# Side-chain swaps in a minibinder against a Clostridium PqqD family protein

Target, a PqqD family protein from Clostridium: MFNKKNKEKSQENFMIYRPLRKIEQWSVSDKKVKLFFNHNKPVEKFVRWLIKKSKVNDIELDEMGSMVWQLCDGTKTVYDIALALAQKFDDTEQNAINRLIMFLRYLSQKGWITFEKQ

Starting binder: EIDFIALAAKATSIETLLKLFQEFDKYFDKFIQKFFRDKSKDQKEAERFFSQYDKLFSIVEEKIKKQ

Modelled complex:
């Protein structure tokens, strides 16, 4: 894994990426998204399967997270999503960007989204 | 305050490691969603949770490899 010293350039490149949901089974109820998980049927990555299987309960996102999730349809850039959040929740653009980047990192680490480059 | 790294390093079975990881993962989920919602939360605290996640996952992978 190469050089993280270009953090500012990496953030600029990241802002034009388009996050895309990878979980196909989810629903919206009362402004909250609920994610439904199936275990990975093939036994590759046995450790990952065990970790995910023991997480029996589905995940419910709060209102802000649910808005982000619904906007991760591959048509909006990270910047577009951040602006929508700042406006909806009365936040500065920079604070919305900073928080959104961390939330998208979380979703990506969980394997729930991917990023399409322009 | 629970030191998941120390507990994972001392764990003698894969089952114990996986349970520790699952417990940390619950805290991680709750923290990130609260961090995202709460404008006053410190970004350094979030980075610490991400670092702990990576370390725990590495410990699990290494102990699985040695079996």
């Amino acid at each position: 894994m190469f050089n993280k010293k270009n953090k500012e350039k990496s953030q600029e490149n990241f802002m034009i990426y388009r996050p895309l949901r990878k979980i196909e089974q989810w629903s919206v109820s009362d402004k909250k998204v609920k994610l439904f998980f199936n275990h990975n049927k093939p036994v590759e990555k046995f450790v990952r399967w065990l970790i995910k299987k023991s997480k029996v309960n589905d995940i419910e996102l709060d209102e802000m997270g649910s808005m982000v999730w619904q906007l991760c349809d591959g048509t909006k850039t990270v910047y577009d999503i951040a602006l929508a959040l700042a406006q909806k929740f009365d936040d500065t653009e920079q604070n919305a960007i900073n928080r959104l980047i961390m939330f998208l990192r979380y979703l990506s680490q969980k394997g729930w989204i991917t990023f399409e480059k322009q | 305050e629970i030191d998941f790294i120390a507990l994972a390093a001392k764990a003698t079975s894969i089952e114990t490691l996986l349970k520790l990881f699952q417990e940390f993962d619950k805290y991680f989920d709750k923290f990130i969603q609260k961090f995202f919602r709460d404008k006053s939360k410190d970004q350094k605290e979030a980075e610490r949770f991400f670092s702990q996640y990576d370390k725990l996952f590495s410990i699990v992978e290494e102990k699985i490899k040695k079996q």

All structures and binding effects here came from computational prediction, not laboratory measurement.

## 1. I64M

Binder I64, on helix 3, had no steady target contact. With methionine there, binding was predicted to be comparable, so the starting design remained the reference. M64 reached the target's F46, apparently too modest a contact to matter.

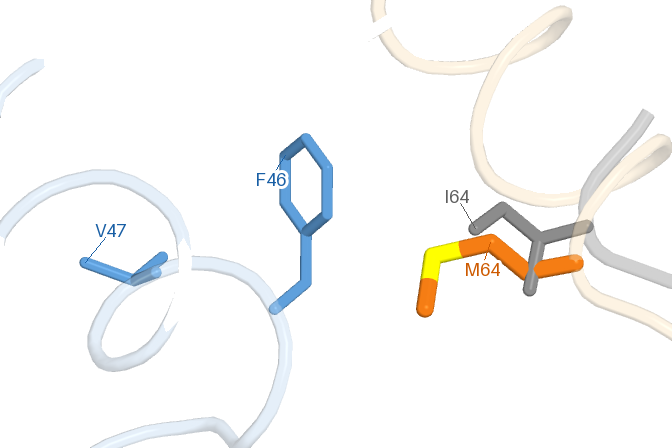
I64M beside target F46 and V47, with the old side chain gray, the new one orange and target residues blue. Each close-up shows one of several predicted models, with close polar atoms joined by dashes; only those that persist from model to model count as bonds in the text.

## 2. F50N, Y53K, F57I

On helix 3, F50 lay against the target's M102, R105 and Y106, Y53 touched its Q109, and F57 had no steady partner. Given these swaps, the variant was expected to fall far short of the reference. It could not be placed confidently, perhaps because the helix had lost so much aromatic surface.

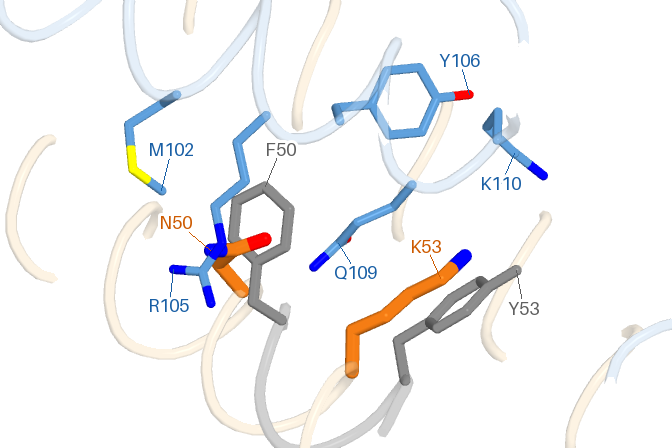
F50N and Y53K near target M102, R105, Y106, Q109 and K110.

## 3. F28Y, K39N, K41L

F28, on helix 2, rested on target Y106. In the loop, K39 touched target D91 and hydrogen-bonded to the backbone of F89 and D90, while K41 had no lasting contact. Together, the swaps pushed predicted binding upward, and this variant became the reference.

Y28 kept Y106 and added packing and a hydrogen bond with target Q109. N39 switched to hydrogen bonds with target N95 and R99, and L41 stayed free. Either new polar anchor could have helped.

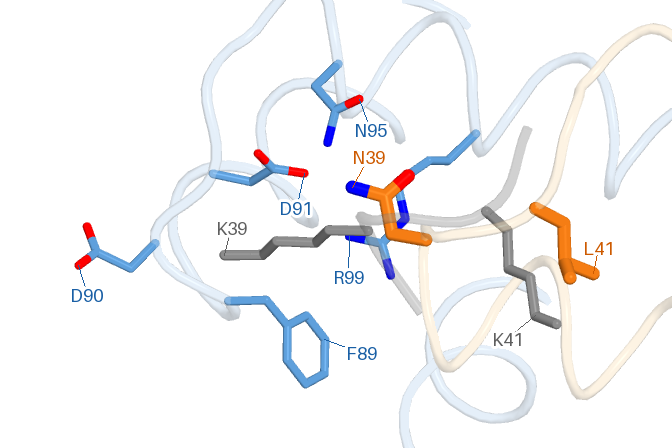
K39N and K41L near target F89, D90, D91, N95 and R99.

## 4. I32K, F36E

On helix 2, I32 touched target Y106, and F36 sat among target M64, G65, V68, R99 and F103. Predicted binding after these swaps was far weaker. No reliable pose emerged, probably because charges are costly to bury against a largely nonpolar surface.

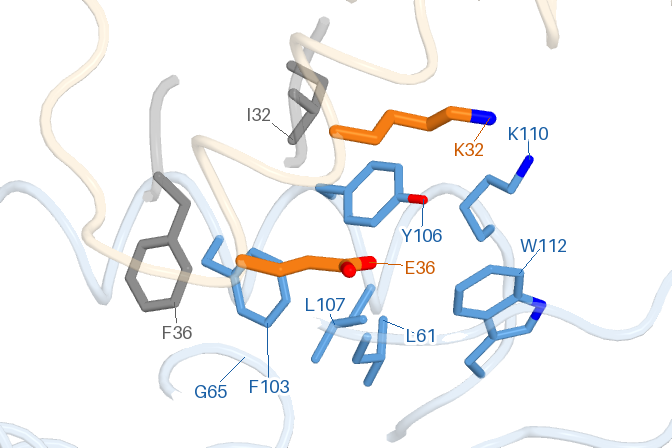
I32K and F36E overlaid on the reference pose, near target L61, G65, F103 and Y106.

## 5. Q43R, A46E, D54P

Q43 and A46, on helix 3, grazed target M102, and D54 hydrogen-bonded to target Q109. The variant was one to drop, with far worse computed binding. Its placement was uncertain. Proline may have disrupted the helix, or the new charges may have suited M102 poorly.

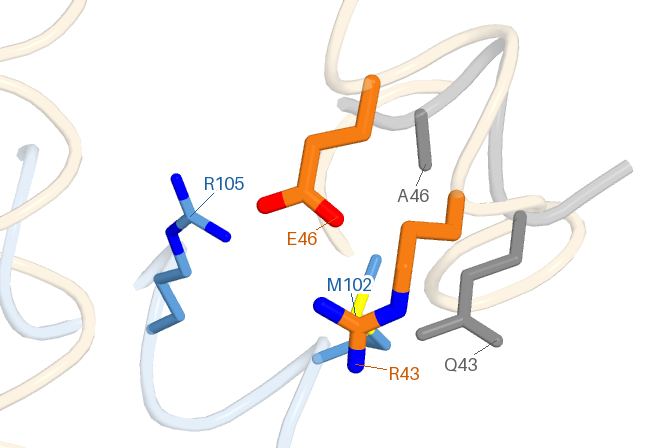
Q43R and A46E overlaid on the reference pose, beside target M102 and R105.

## 6. D29Q, F57L

D29 hydrogen-bonded to target Y106 and formed a salt bridge with K110, while binder F57 leaned on target V47, R48 and I51. With both swapped, binding was predicted to be much poorer.

Q29 only brushed target I59 and Y106, and L57 shifted to target F46. Losing the carboxylate's paired interactions was a plausible cause, though the smaller side chain at 57 may have contributed.

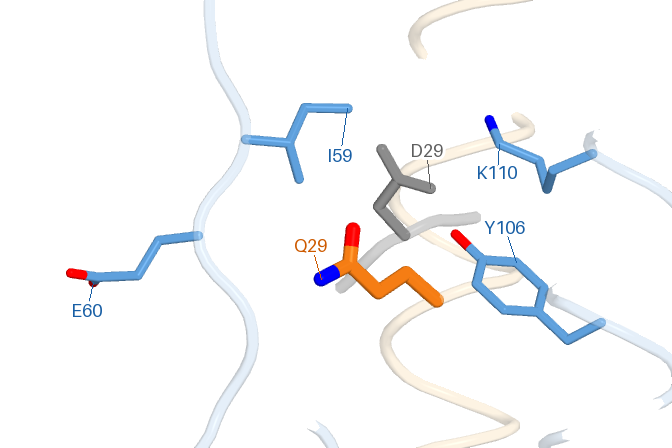
D29Q near target I59, E60, Y106 and K110.

## 7. Y28G

Y28 lay against target Y106 and Q109, hydrogen-bonding to the latter. Given glycine instead, the variant was expected to bind far less well than the reference. No dependable pose was found. Glycine removed the ring and hydroxyl, and probably loosened the helix too.

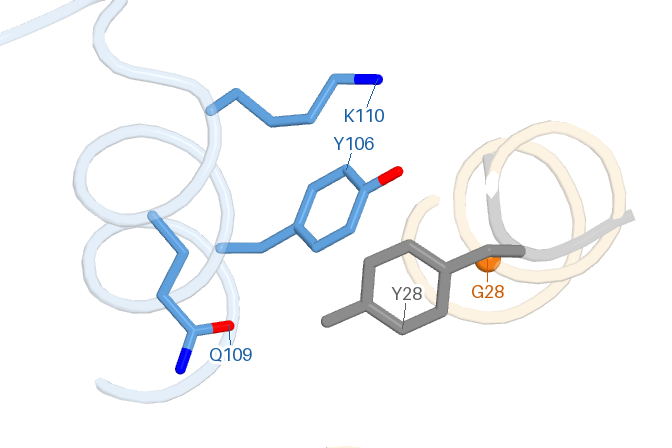
Y28G beside target Y106, Q109 and K110.

## 8. Q43L, I64Y

Q43 skimmed target M102, and I64 by now touched target V47. This pair moved predicted binding upward, giving a new reference.

L43 settled against M102, and Y64 met target F46 and W49. Binder I14 and L18 also gained contact with W49. Better hydrophobic coverage at both ends of helix 3 was the likely benefit, though neither swap was tested alone.

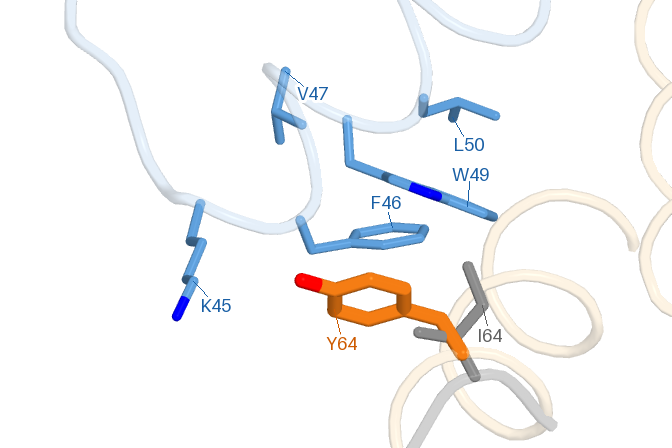
I64Y near target K45, F46, V47, W49 and L50.

## 9. D29Y, I32F, A46F

D29 touched target I59 and bonded to Y106 and K110. Binder I32 rested on target Y106, and A46 on target M102. Modelled binding after these swaps was much weaker, with no trustworthy pose. The rings may have crowded the interface, and tyrosine could not replace the salt bridge.

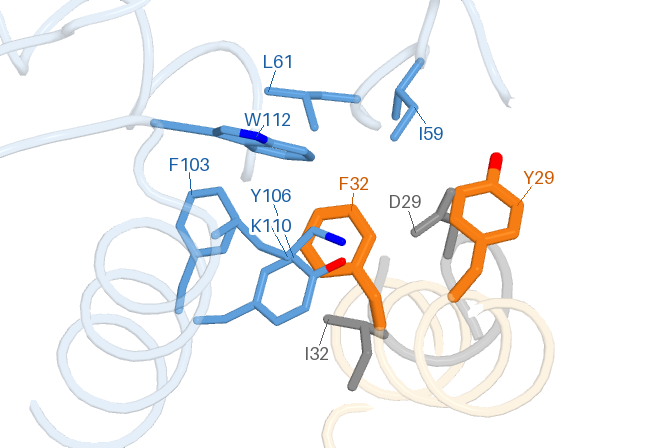
D29Y and I32F near target I59, L61, F103, Y106, K110 and W112.

## 10. F36L

F36 occupied a pocket lined by target M64, G65, V68, L85, R99 and F103. The leucine variant was a discard, predicted to bind far worse. L36 retained only F103 and the backbone hydrogen bond to R99. Hydrophobicity alone seemed insufficient, as the pocket apparently needed the ring's reach.

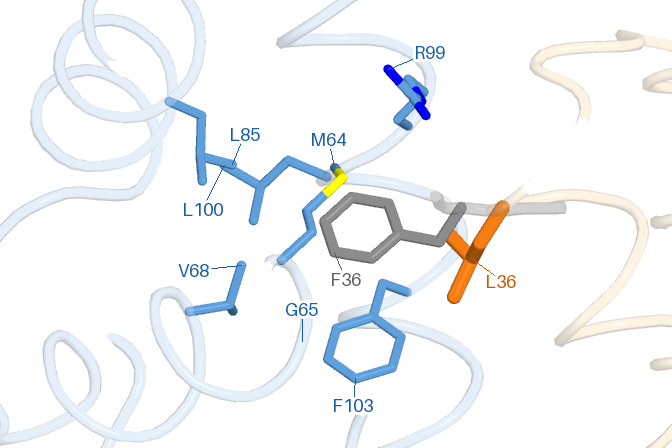
F36L among target M64, G65, V68, L85, R99, L100 and F103.

## 11. I14D, Y28F, V60F

Binder I14 touched target W49, Y28 engaged target Y106 and Q109, and V60 met target F46. With these swaps made, binding was expected to be far poorer.

D14 lost W49 and F28 lost Q109, although F60 reached both F46 and W49. Binder Q33 also gave up its hydrogen bonds to the target backbone. The lost contacts probably outweighed the gains, but no single swap could be blamed.

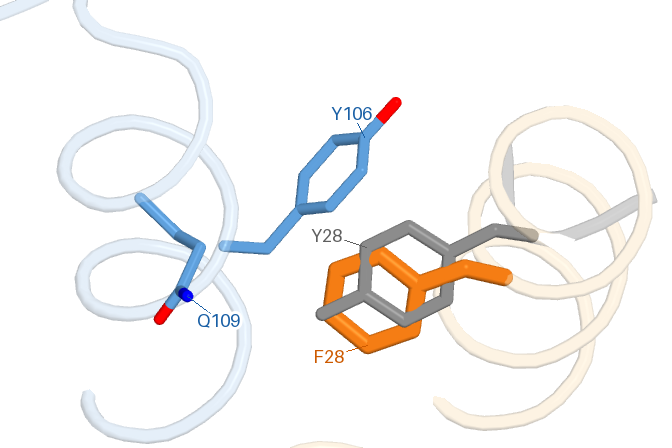
Y28F beside target Y106 and Q109.

## 12. F35Y, D54E, V60I

F35 lay on target M102, D54 hydrogen-bonded to target Q109, and V60 touched target F46. Given these conservative swaps, the variant was predicted to fall short of the reference.

Y35 and E54 kept those partners, but I60 lost F46, and binder L18, F21 and Y28 each shed some packing. The helices may have sat less snugly on the target.

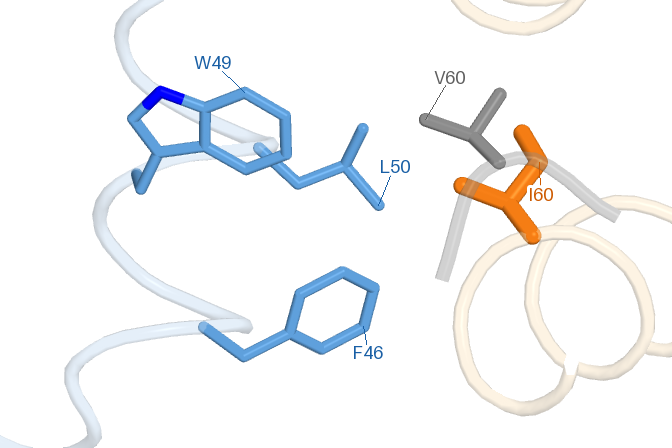
V60I near target F46, W49 and L50.

## 13. I32R

I32 packed against target Y106. Arginine drove predicted binding sharply downward and left the pose unresolved. As with the earlier lysine, a positive charge probably fitted badly in this nonpolar spot.

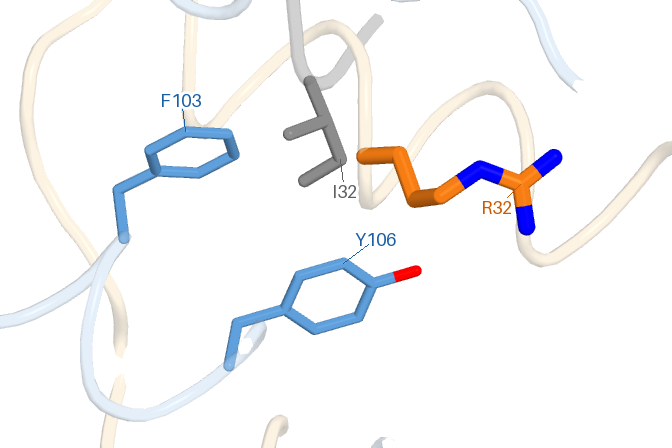
I32R beside target F103 and Y106.

## 14. F21L, Q33K, F50N

F21 touched target L50, and Q33 met target L61 while hydrogen-bonding to the backbone of E60 and D62. Binder F50 covered target M102, R105 and Y106. Computed binding after the swaps was far weaker, without a convincing pose. Both variants carrying F50N fared this way, suggesting that the ring mattered, though neither isolated it.

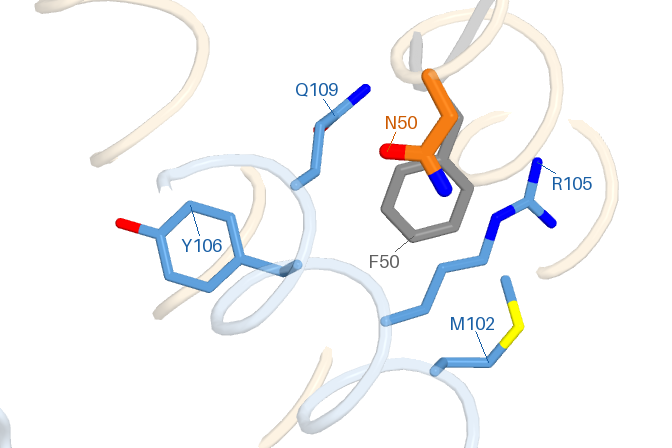
F50N overlaid on the reference pose, near target M102, R105, Y106 and Q109.

## 15. E61N

E61, on helix 3, touched target F46 and lay near the like-charged target E44. The asparagine variant was set aside, with worse predicted binding. N61 kept F46 and removed the apparent repulsion, while binder Q22 lost a hydrogen bond to the backbone of target S54. These contacts did not readily explain the decline.

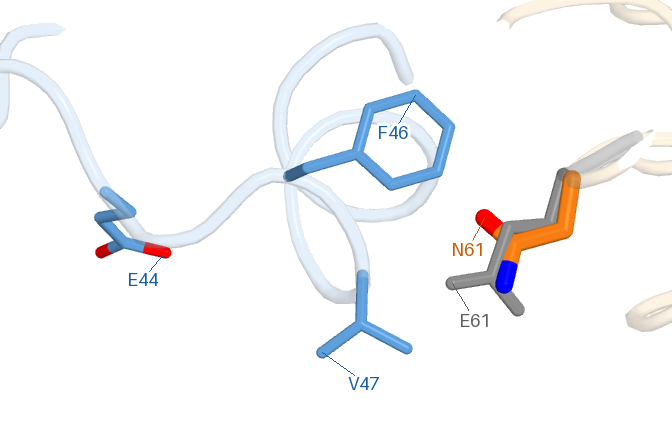
E61N near target E44, F46 and V47.

## 16. I32M

I32 still leaned on target Y106. With methionine in its place, binding was predicted to be far better, and the variant became the reference.

M32 bridged target M102 and Y106. Binder F36 added target L100, and binder E47 regained M102. A flexible, uncharged chain probably filled this space better than branched isoleucine, without the charge of lysine or arginine or the rigidity of phenylalanine.

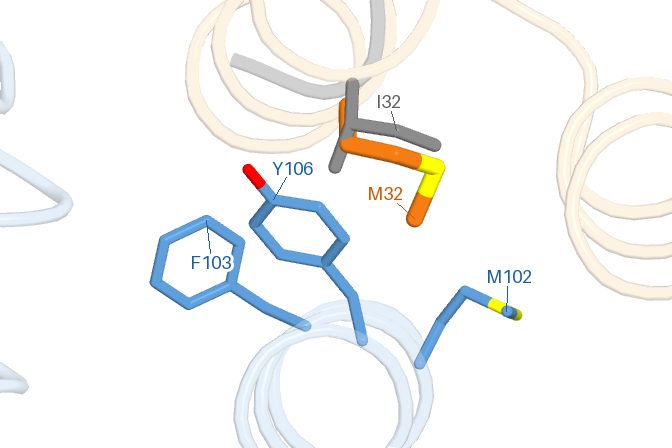
I32M beside target M102, F103 and Y106.

## What the predictions favor

The best design carried F28Y, I32M, K39N, K41L, Q43L and I64Y. It had a confidently modelled interface and was predicted to bind far better than the start.

Final binder: EIDFIALAAKATSIETLLKLFQEFDKYYDKFMQKFFRDNSLDLKEAERFFSQYDKLFSIVEEKYKKQ

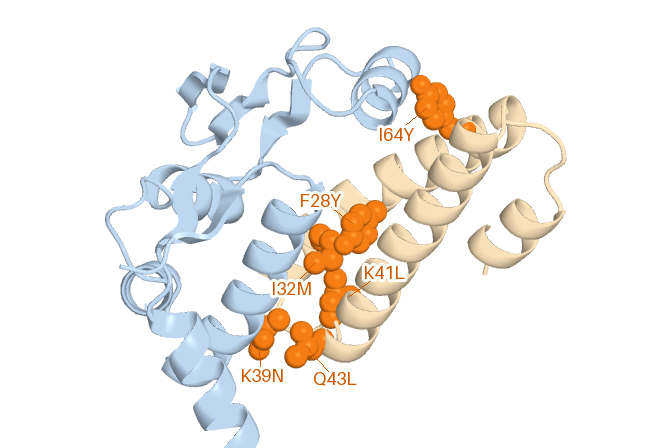
The final complex, with the target pale blue, the binder pale orange and side chains that differ from the start as orange spheres.

The predictions favored a hydrophobic center, with phenylalanine at binder position 36 filling the pocket by target V68 and F103, and methionine at 32 spanning target M102 and Y106. Binder Y28 covered target Y106 and Q109. Binder F50 and L43 over target M102, and I14, V60 and Y64 around target F46 and W49, extended the packing, though their support came from combined swaps.

Around that center, the favored designs had specific polar partners: binder D29 for target Y106 and K110, the Y28 hydroxyl and D54 for target Q109, N39 for target N95 and R99, and Q33 for the target backbone.

The clearest things to avoid were positive charge at binder position 32, a smaller side chain at 36, and glycine at 28. Losing the charge at 29 or the ring at 50, or putting proline in helix 3, also looked unfavorable. Even removing the apparent charge clash at 61 lowered predicted binding.